Q: The target is an archaeal XdhC family protein, possibly a single domain of it: MKTDLDIIKQIERILEKGLRLALCILVDKRGSGPREPGAKMLVVEDGQTFGTIGGGSFERALVKEALRTIEDGKPRKVIFSLTEEGGEKAIKTGLICGGEVEVFIDIMEPKLKLVIIGAGHVAEPLTIFATHLGFDVIVVDDNEKLASKERFPMAKEIITGKYKEILDRINVSQRDFVVIVYGEPEHDYLALEKMVRKKPFYIGLMGSKTKVNKLLERLKKEGVSDEELKSLHAPVGLDIGAQTPEEIAISILAEIIAEKRGAKKENVSFLKDQFKG

The starting design is a 94-residue minibinder: SAARREADRFLRRFRRARDAGDRRRLVETVGDVRGDILDGIFYYDRKLEYIEADAEDDPDDEEIRRLRRRTAAELAIYRNALRTLVAEYREAMR

Backbone model:
């Protein structure tokens, strides 16, 4: 049987790996059952489990419901019948040990990661603002004097070294966000090529339409597919006439918020096309 | 210099749109030209930051000082172009 400390350590480990999980707590029991209220079990989004609230077909039903809860993101209480005669709202488990159990399924999610490639003047306000929005910010630049803890005290991690090598060290999942703000065309290209193949949730590339078009033509010549470009926002950010590094950072994060929240394009407007200008 | 020629080209593109008298076209063009000028600003700003970091290690190196001055002048060209664009656009929209 896992102690509460064992469960807490596993939660921390799972969240640090960037995985979602369900915390399942037995909150009530009527009749016979395998455990008492307070029993805990973890279900990771990859299907792994830690701890137990019971065994057999009950746990299979619980895991199935927990995975469904992770997908829809709505914590809930669920009643499981340990008999074939459970109440109308109970999930039937096929067990014959008797009784009903009520389980609360909570969802725990890691912080979303924002990888900033290029430690210039846009990266500074971007790091500050993104950290306040709840991102774990990773700053990446080949110049260790620019990408320093003094300039980026709020960054969770700073990665420096030979540019091509440090691009390979960036850990990006399909839930993560990438913004390329380096500002030198060849470095921008190398970062973009590497990051699109990782298929993060969001990739933003800073630059004019002219620069973006040249880089996209080059990517397509190198065989990058439309599927790999699906999450690319280039030029990055909402068109608010931004000029300063701070304004540009705000325009980028406003777009990131819109994408994270699933805002429809027709609803994301500068008071709409009636302003047009 | 190449920066001056490029900045002048961007401003001429804006001015042609201004002089054509099509306000929708002008609003679109000012955005595109602003983006092109900002590309130049961020390129030379990054380059200058890199040089400033090297200068801290060897402040008396005359070649570093020359490169710093040259890079700052290039940056100033694009910054001046941005100021000019904003001012001329504001006047045109009056």
């Amino acid at each position: 049987m896992k102690t509460d400390l064992d469960i807490i350590k596993q939660i921390e480990r799972i969240l640090e790996k960037g995985l979602r999980l369900a915390l399942c707590i037995l909150v009530d029991k009527r009749g016979s059952g395998p455990r008492e209220p307070g029993a805990k079990m973890l279900v990771v989004e990859d299907g792994q489990t830690f701890g137990t609230i019971g065994g057999g077909s009950f746990e299979r039903a619980l895991v199935k419901e927990a995975l469904r809860t992770i997908e829809d993101g709505k914590p809930r209480k669920v009643i499981f019948s340990l008999t074939e005669e459970g109440g109308e709202k109970a999930i039937k488990t096929g067990l014959i040990c008797g009784g009903e159990v009520e389980v609360f399924i909570d969802i725990m999610e890691p912080k979303l990661k924002l990888v900033i490639i290029g430690a210039g003047h846009v990266a500074e306000p971007l790091t500050i603002f993104a950290t306040h929005l709840g991102f774990d910010v990773i700053v990446v630049d080949d110049n260790e004097k620019l990408a320093s803890k003094e300039r980026f005290p709020m960054a969770k991690e700073i990665i420096t070294g030979k540019y091509k090598e440090i691009l390979d060290r960036i850990n990006v999942s399909q839930r993560d966000f990438v913004v390329i703000v380096y500002g030198e065309p060849e470095h921008d290209y190398l970062a973009l090529e590497k990051m699109v193949r990782k298929k993060p949730f969001y990739i933003g590339l800073m630059g004019s339409k002219t620069k973006v078009n040249k880089l996209l033509e080059r990517l397509k010549k190198e065989g990058v597919s439309d599927e790999e470009l699906k999450s690319l926002h280039a030029p990055v950010g909402l068109d608010i006439g931004a000029q300063t590094p701070e304004e540009i950072a705000i325009s980028i994060l406003a777009e990131i918020i819109a994408e994270k929240r699933g805002a429809k394009k027709e609803n994301v407007s500068f008071l709409k096309d009636q302003f047009k200008g | 210099s190449a920066a001056r020629r490029e900045a002048d080209r961007f401003l001429r593109r804006f001015r042609r749109a201004r002089d054509a008298g099509d306000r929708r076209r002008l609003v679109e063009t000012v955005g595109d030209v602003r983006g092109d000028i900002l590309d130049g600003i961020f390129y030379y700003d990054r380059k200058l930051e890199y040089i400033e970091a090297d200068a801290e290690d060897d402040p008396d190196d005359e070649e570093i000082r020359r490169l710093r001055r040259r890079t700052a002048a290039e940056l100033a060209i694009y910054r001046n172009a941005l100021r000019t664009l904003v001012a001329e656009y504001r006047e045109a929209m009056r």

Where do they meet?

A: The binder's second helix lies across a site made mostly of loops, including target residues 141–146, 182–185 and 206–211. Nothing here was measured: every structure and effect comes from a model that predicts structures. Each variant is compared with the reference, the best design so far, initially the starting one.

Q: Binder D32 forms a salt bridge with target K209. What does D32→E do?

A: The rank is about the same, so the reference stays. Glutamate keeps the bridge and reaches target F275. Elsewhere, binder L38 meets target Q243, and binder D36 loses its hydrogen bond to target T210. Either acid seems to serve.

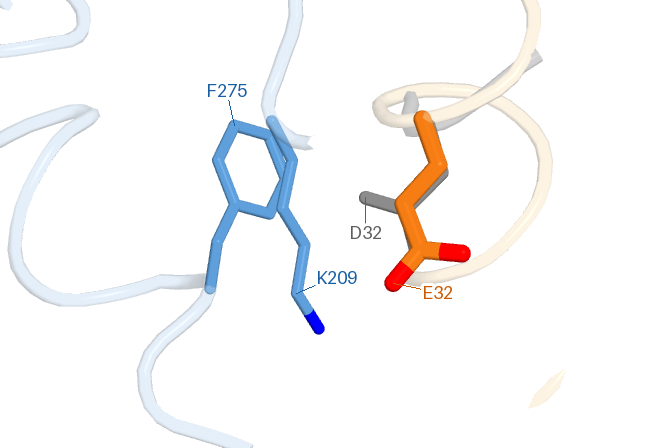
D32→E beside target K209 and F275, with the old side chain gray, the new one orange and target residues blue. The close-ups each come from a single predicted structure, whose polar contacts are dashed; some don't hold up in repeat predictions, and the text doesn't count them.

Q: Binder F42 rests against target V122, M206 and I248. What about F42→Y?

A: It is plainly inferior by the score. Tyrosine keeps M206 and I248 but loses V122. Its hydroxyl is probably a poor fit among these nonpolar side chains.

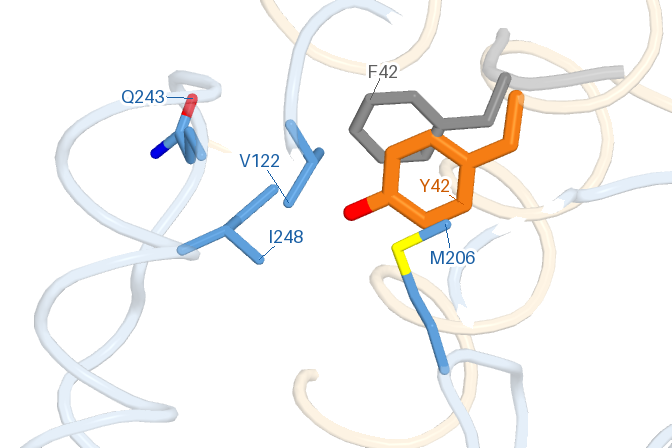
F42→Y with target V122, M206, Q243 and I248.

Q: Binder Y43 lies against target E184 and P185. How does Y43→R fare?

A: It ranks far lower. Arginine only grazes target G183 and E184. Binder D39 gains a salt bridge to target K211, while D36 loses its bond to T210. The ring's broad contact with proline likely matters more than a positive charge near E184.

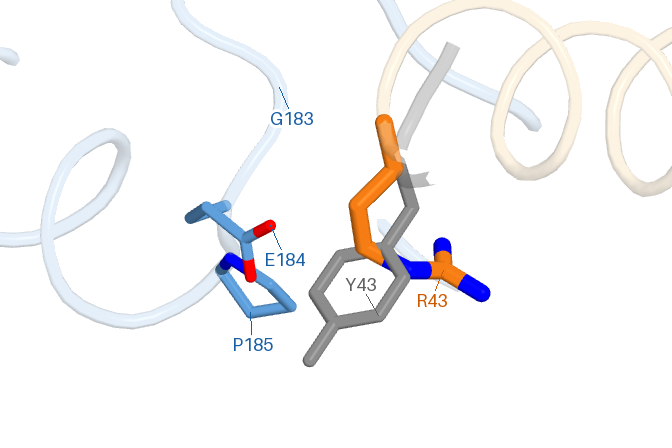
Y43→R with target G183, E184 and P185.

Q: Binder R46 forms salt bridges with target D141 and D142, and both touches and hydrogen-bonds to target Y182. What happens with R46→D?

A: The calculation strongly disfavors it. The binder cannot be placed reliably, so new contacts are unknown. Aspartate presumably forfeits the bridges and brings negative charge toward an acidic patch.

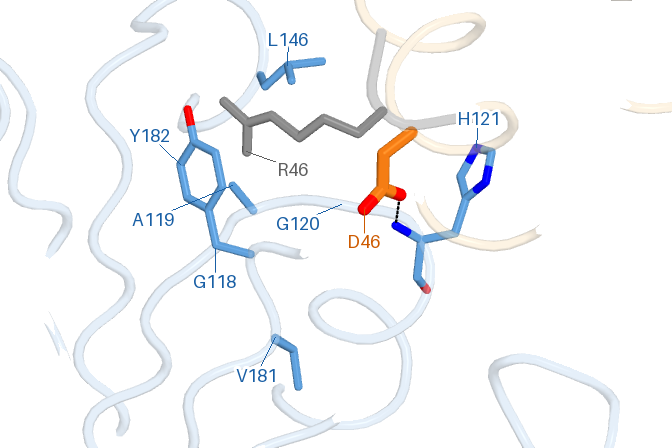
R46→D with target G120, H121, L146, Y182 and their neighbors.

Q: And R46→Q, at that same position by target D141, D142 and Y182?

A: Predicted binding is much weaker, again with an uncertain placement. Glutamine is neutral, so repulsion alone cannot account for both results. Arginine's charge and reach are probably what is missing.

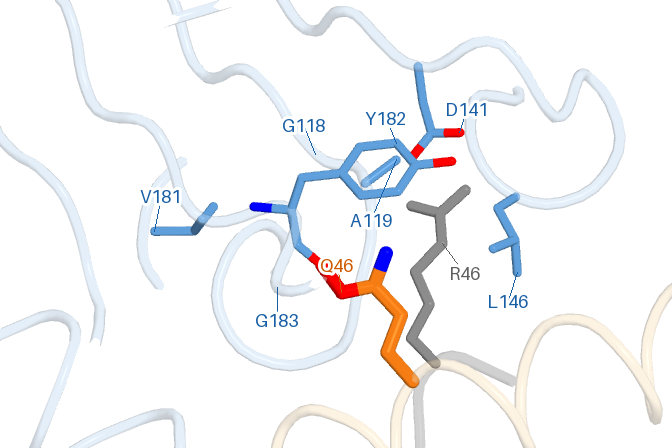
R46→Q with target D141, L146, Y182 and nearby residues.

Q: Binder D57 makes a salt bridge with target K145. What follows from D57→Y?

A: It is predicted to be harmless, with no real gain. Tyrosine finds no lasting partner on the target, which suggests this peripheral bridge contributes little.

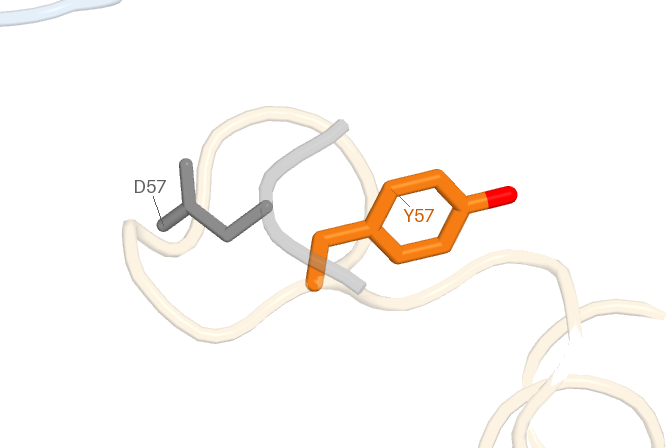
D57→Y, with the old binder overlaid on the new pose and no target residue near enough to draw.

Q: Binder V27 touches G277, the target's last residue. How about V27→S?

A: The rank hardly moves. Serine loses the contact, apparently an incidental one.

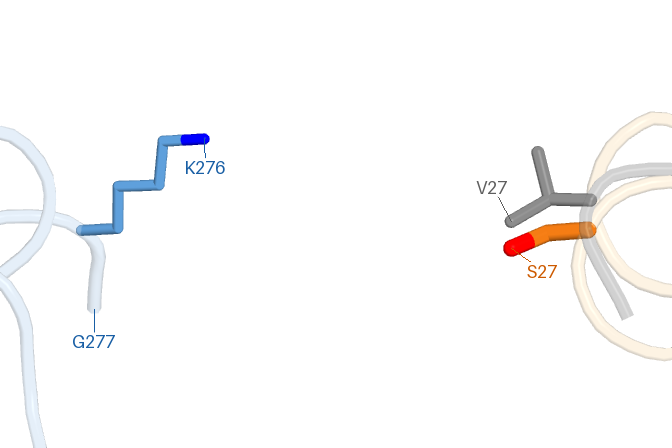
V27→S with target K276 and G277.

Q: Binder D39 sits against target G207 and S208, hydrogen-bonding to both the backbone and side chain of S208. What does D39→I do?

A: It is predicted to be very harmful, and no dependable pose emerges. Isoleucine's side chain cannot make those hydrogen bonds, and its branched bulk may crowd the loop.

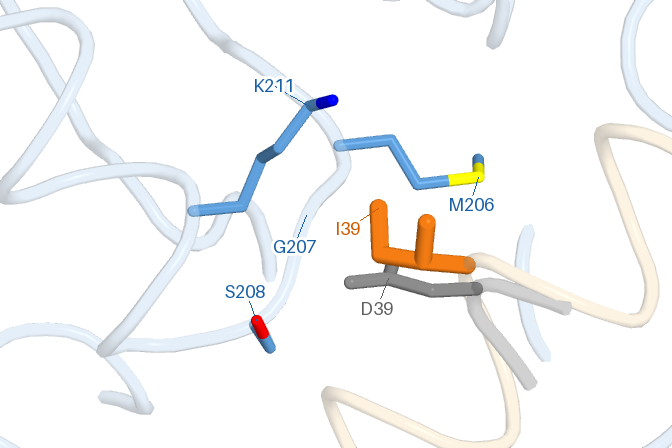
D39→I with target M206, G207, S208 and K211.

Q: What if that aspartate on target G207 and S208 is edited as D39→G?

A: It ranks plainly lower, though not as low as isoleucine. Glycine just brushes S208. Binder D36 loses its bonds to target S208 and T210, and Y43 loses target E184, although R46 gains a bond to the target Y182 backbone. Both edits suggest that D39's hydrogen bonds anchor this region, with bulk perhaps an added penalty.

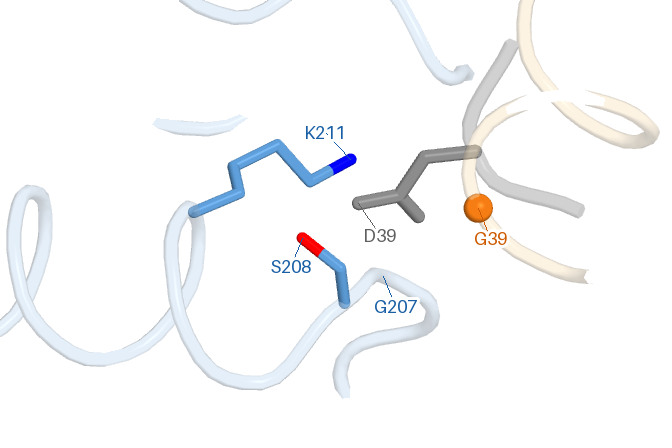
D39→G with target G207, S208 and K211.

Q: Binder R46 engages target D141, D142 and Y182. What is the effect of R46→I?

A: The variant is far inferior by the score, and its position on the target is uncertain. Acidic, neutral polar and hydrophobic replacements all fare badly, consistent with a need for a long, positive side chain.

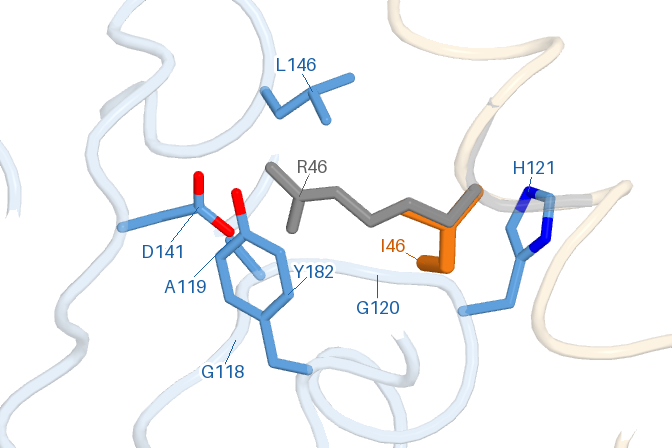
R46→I, overlaid on the earlier design's pose, with target H121, D141, L146, Y182 and their neighbors.

Q: Binder V27 meets target G277. How does V27→L compare?

A: It is level with the reference. Like serine, leucine makes no consistent contact, so the interface seems not to depend on this position.

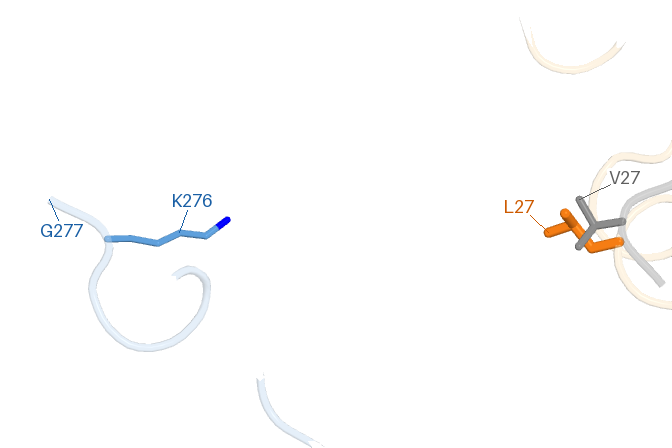
V27→L with target K276 and G277.

Q: Binder D54 only skims target K145. What about D54→A?

A: The calculation is indifferent. Alanine loses that faint contact, which was probably worth little.

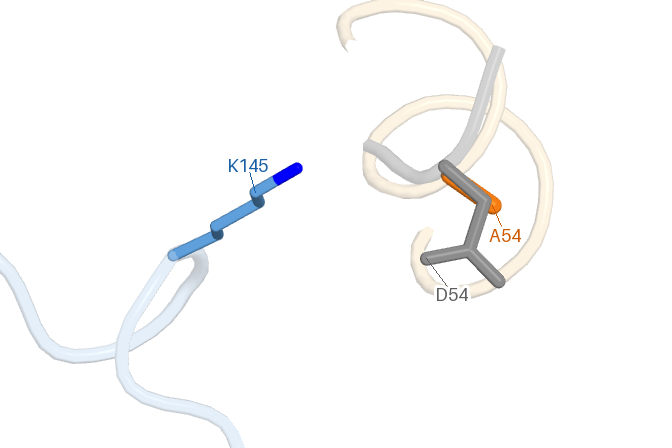
D54→A with target K145.

Q: And D54→S, at the same light contact with target K145?

A: Predicted binding is essentially unchanged. Serine still grazes K145, and binder R46 picks up target L146. Position 54 appears not to need a charge. The starting design remains the reference.

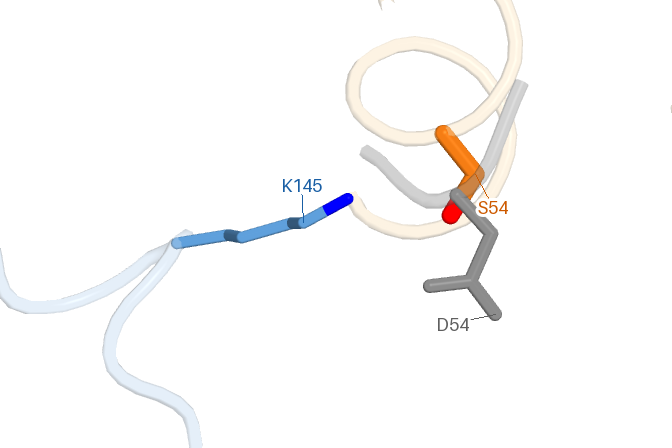
D54→S with target K145.

Q: Binder E49 hydrogen-bonds to target H121, lies against H121 and L146, and forms a salt bridge with target R151. What does E49→M do?

A: It ranks plainly higher and becomes the reference. Methionine gives up the hydrogen bond and bridge, and settles against target G120, H121 and L146. Binder Y50 also gains contact with L146. A flexible nonpolar chain may suit this spot because it covers the leucine without the cost of stripping water from a charge.

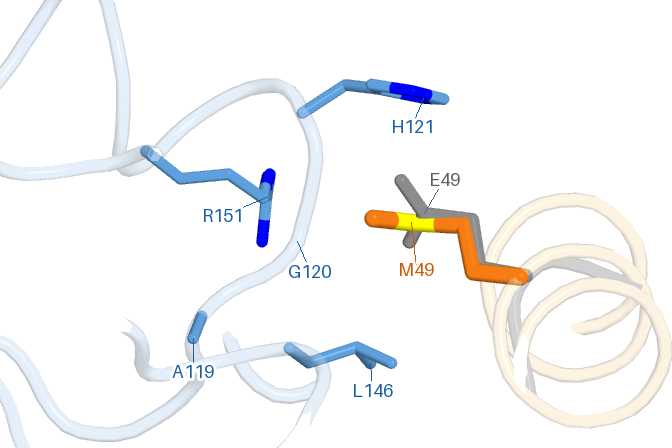
E49→M with target A119, G120, H121, L146 and R151.

Q: Binder A3, in the first helix, has no regular contact with the target. What comes of A3→V?

A: The two designs rank about equally, so the edit is not kept. Valine also stays off the target. Binder Y50 loses a hydrogen bond to target D142, at no evident cost.

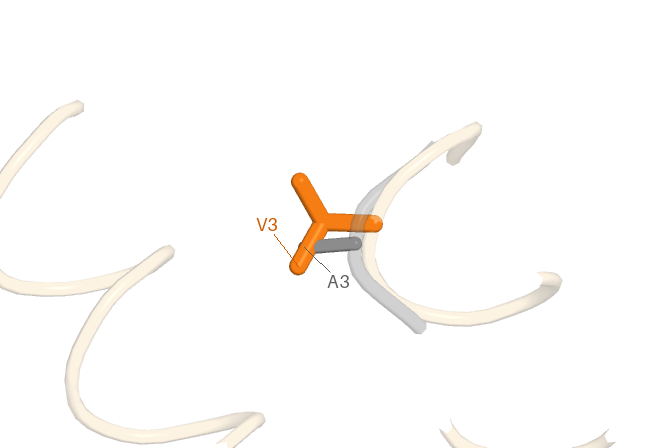
A3→V, with no target residue near enough to draw.

Q: In the reference, binder Y50 hydrogen-bonds to target D142 and Y182 and rests against target N143 and L146. How does Y50→E fare?

A: The calculation plainly favors it, and it is carried forward. Glutamate makes only glancing contact with N143, L146 and Y182, while binder R46 gains contact with L146. These contacts do not readily explain the gain. Removing the ring might give R46 room, or glutamate might steady it from one helical turn away.

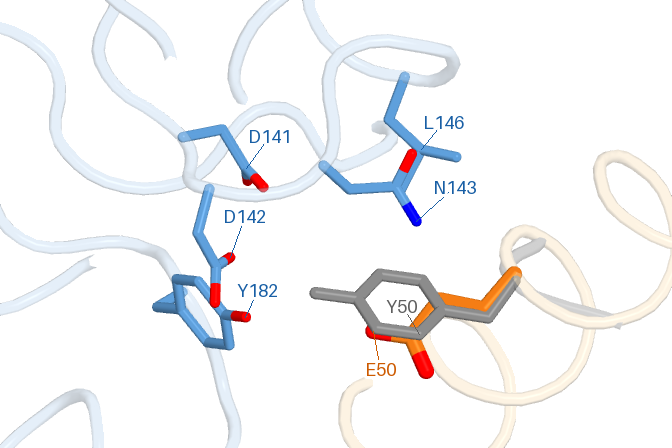
Y50→E with target D141, D142, N143, L146 and Y182.

Q: Which design is best overall?

A: The one carrying E49→M and Y50→E. It ranks far above the start, and its interface is predicted with confidence.

Its sequence is: SAARREADRFLRRFRRARDAGDRRRLVETVGDVRGDILDGIFYYDRKLMEIEADAEDDPDDEEIRRLRRRTAAELAIYRNALRTLVAEYREAMR

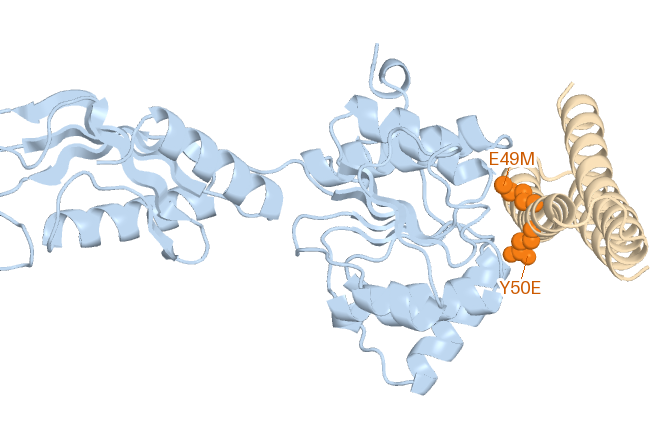
The final complex, with the target pale blue, the binder pale orange and the side chains that differ from the start as orange spheres.

Q: What does this target want from a binder?

A: The predictions favor a helix carrying arginine at 46 for target D141, D142 and Y182, and aspartate at 39 for the target G207–S208 loop. They favor phenylalanine at 42 against target V122, M206 and I248, and tyrosine at 43 over target P185. Methionine is preferred to glutamate at 49, beside target H121 and L146, and glutamate to tyrosine at 50, for less certain reasons.

Binder D36 and D45 hydrogen-bond to the target but were never varied, while positions 3, 27, 32, 54 and 57 tolerate the edits tried. The calculations argue against losing the positive charge at 46, removing the hydrogen bonds at 39, adding a hydroxyl at 42 or trading the ring at 43 for arginine.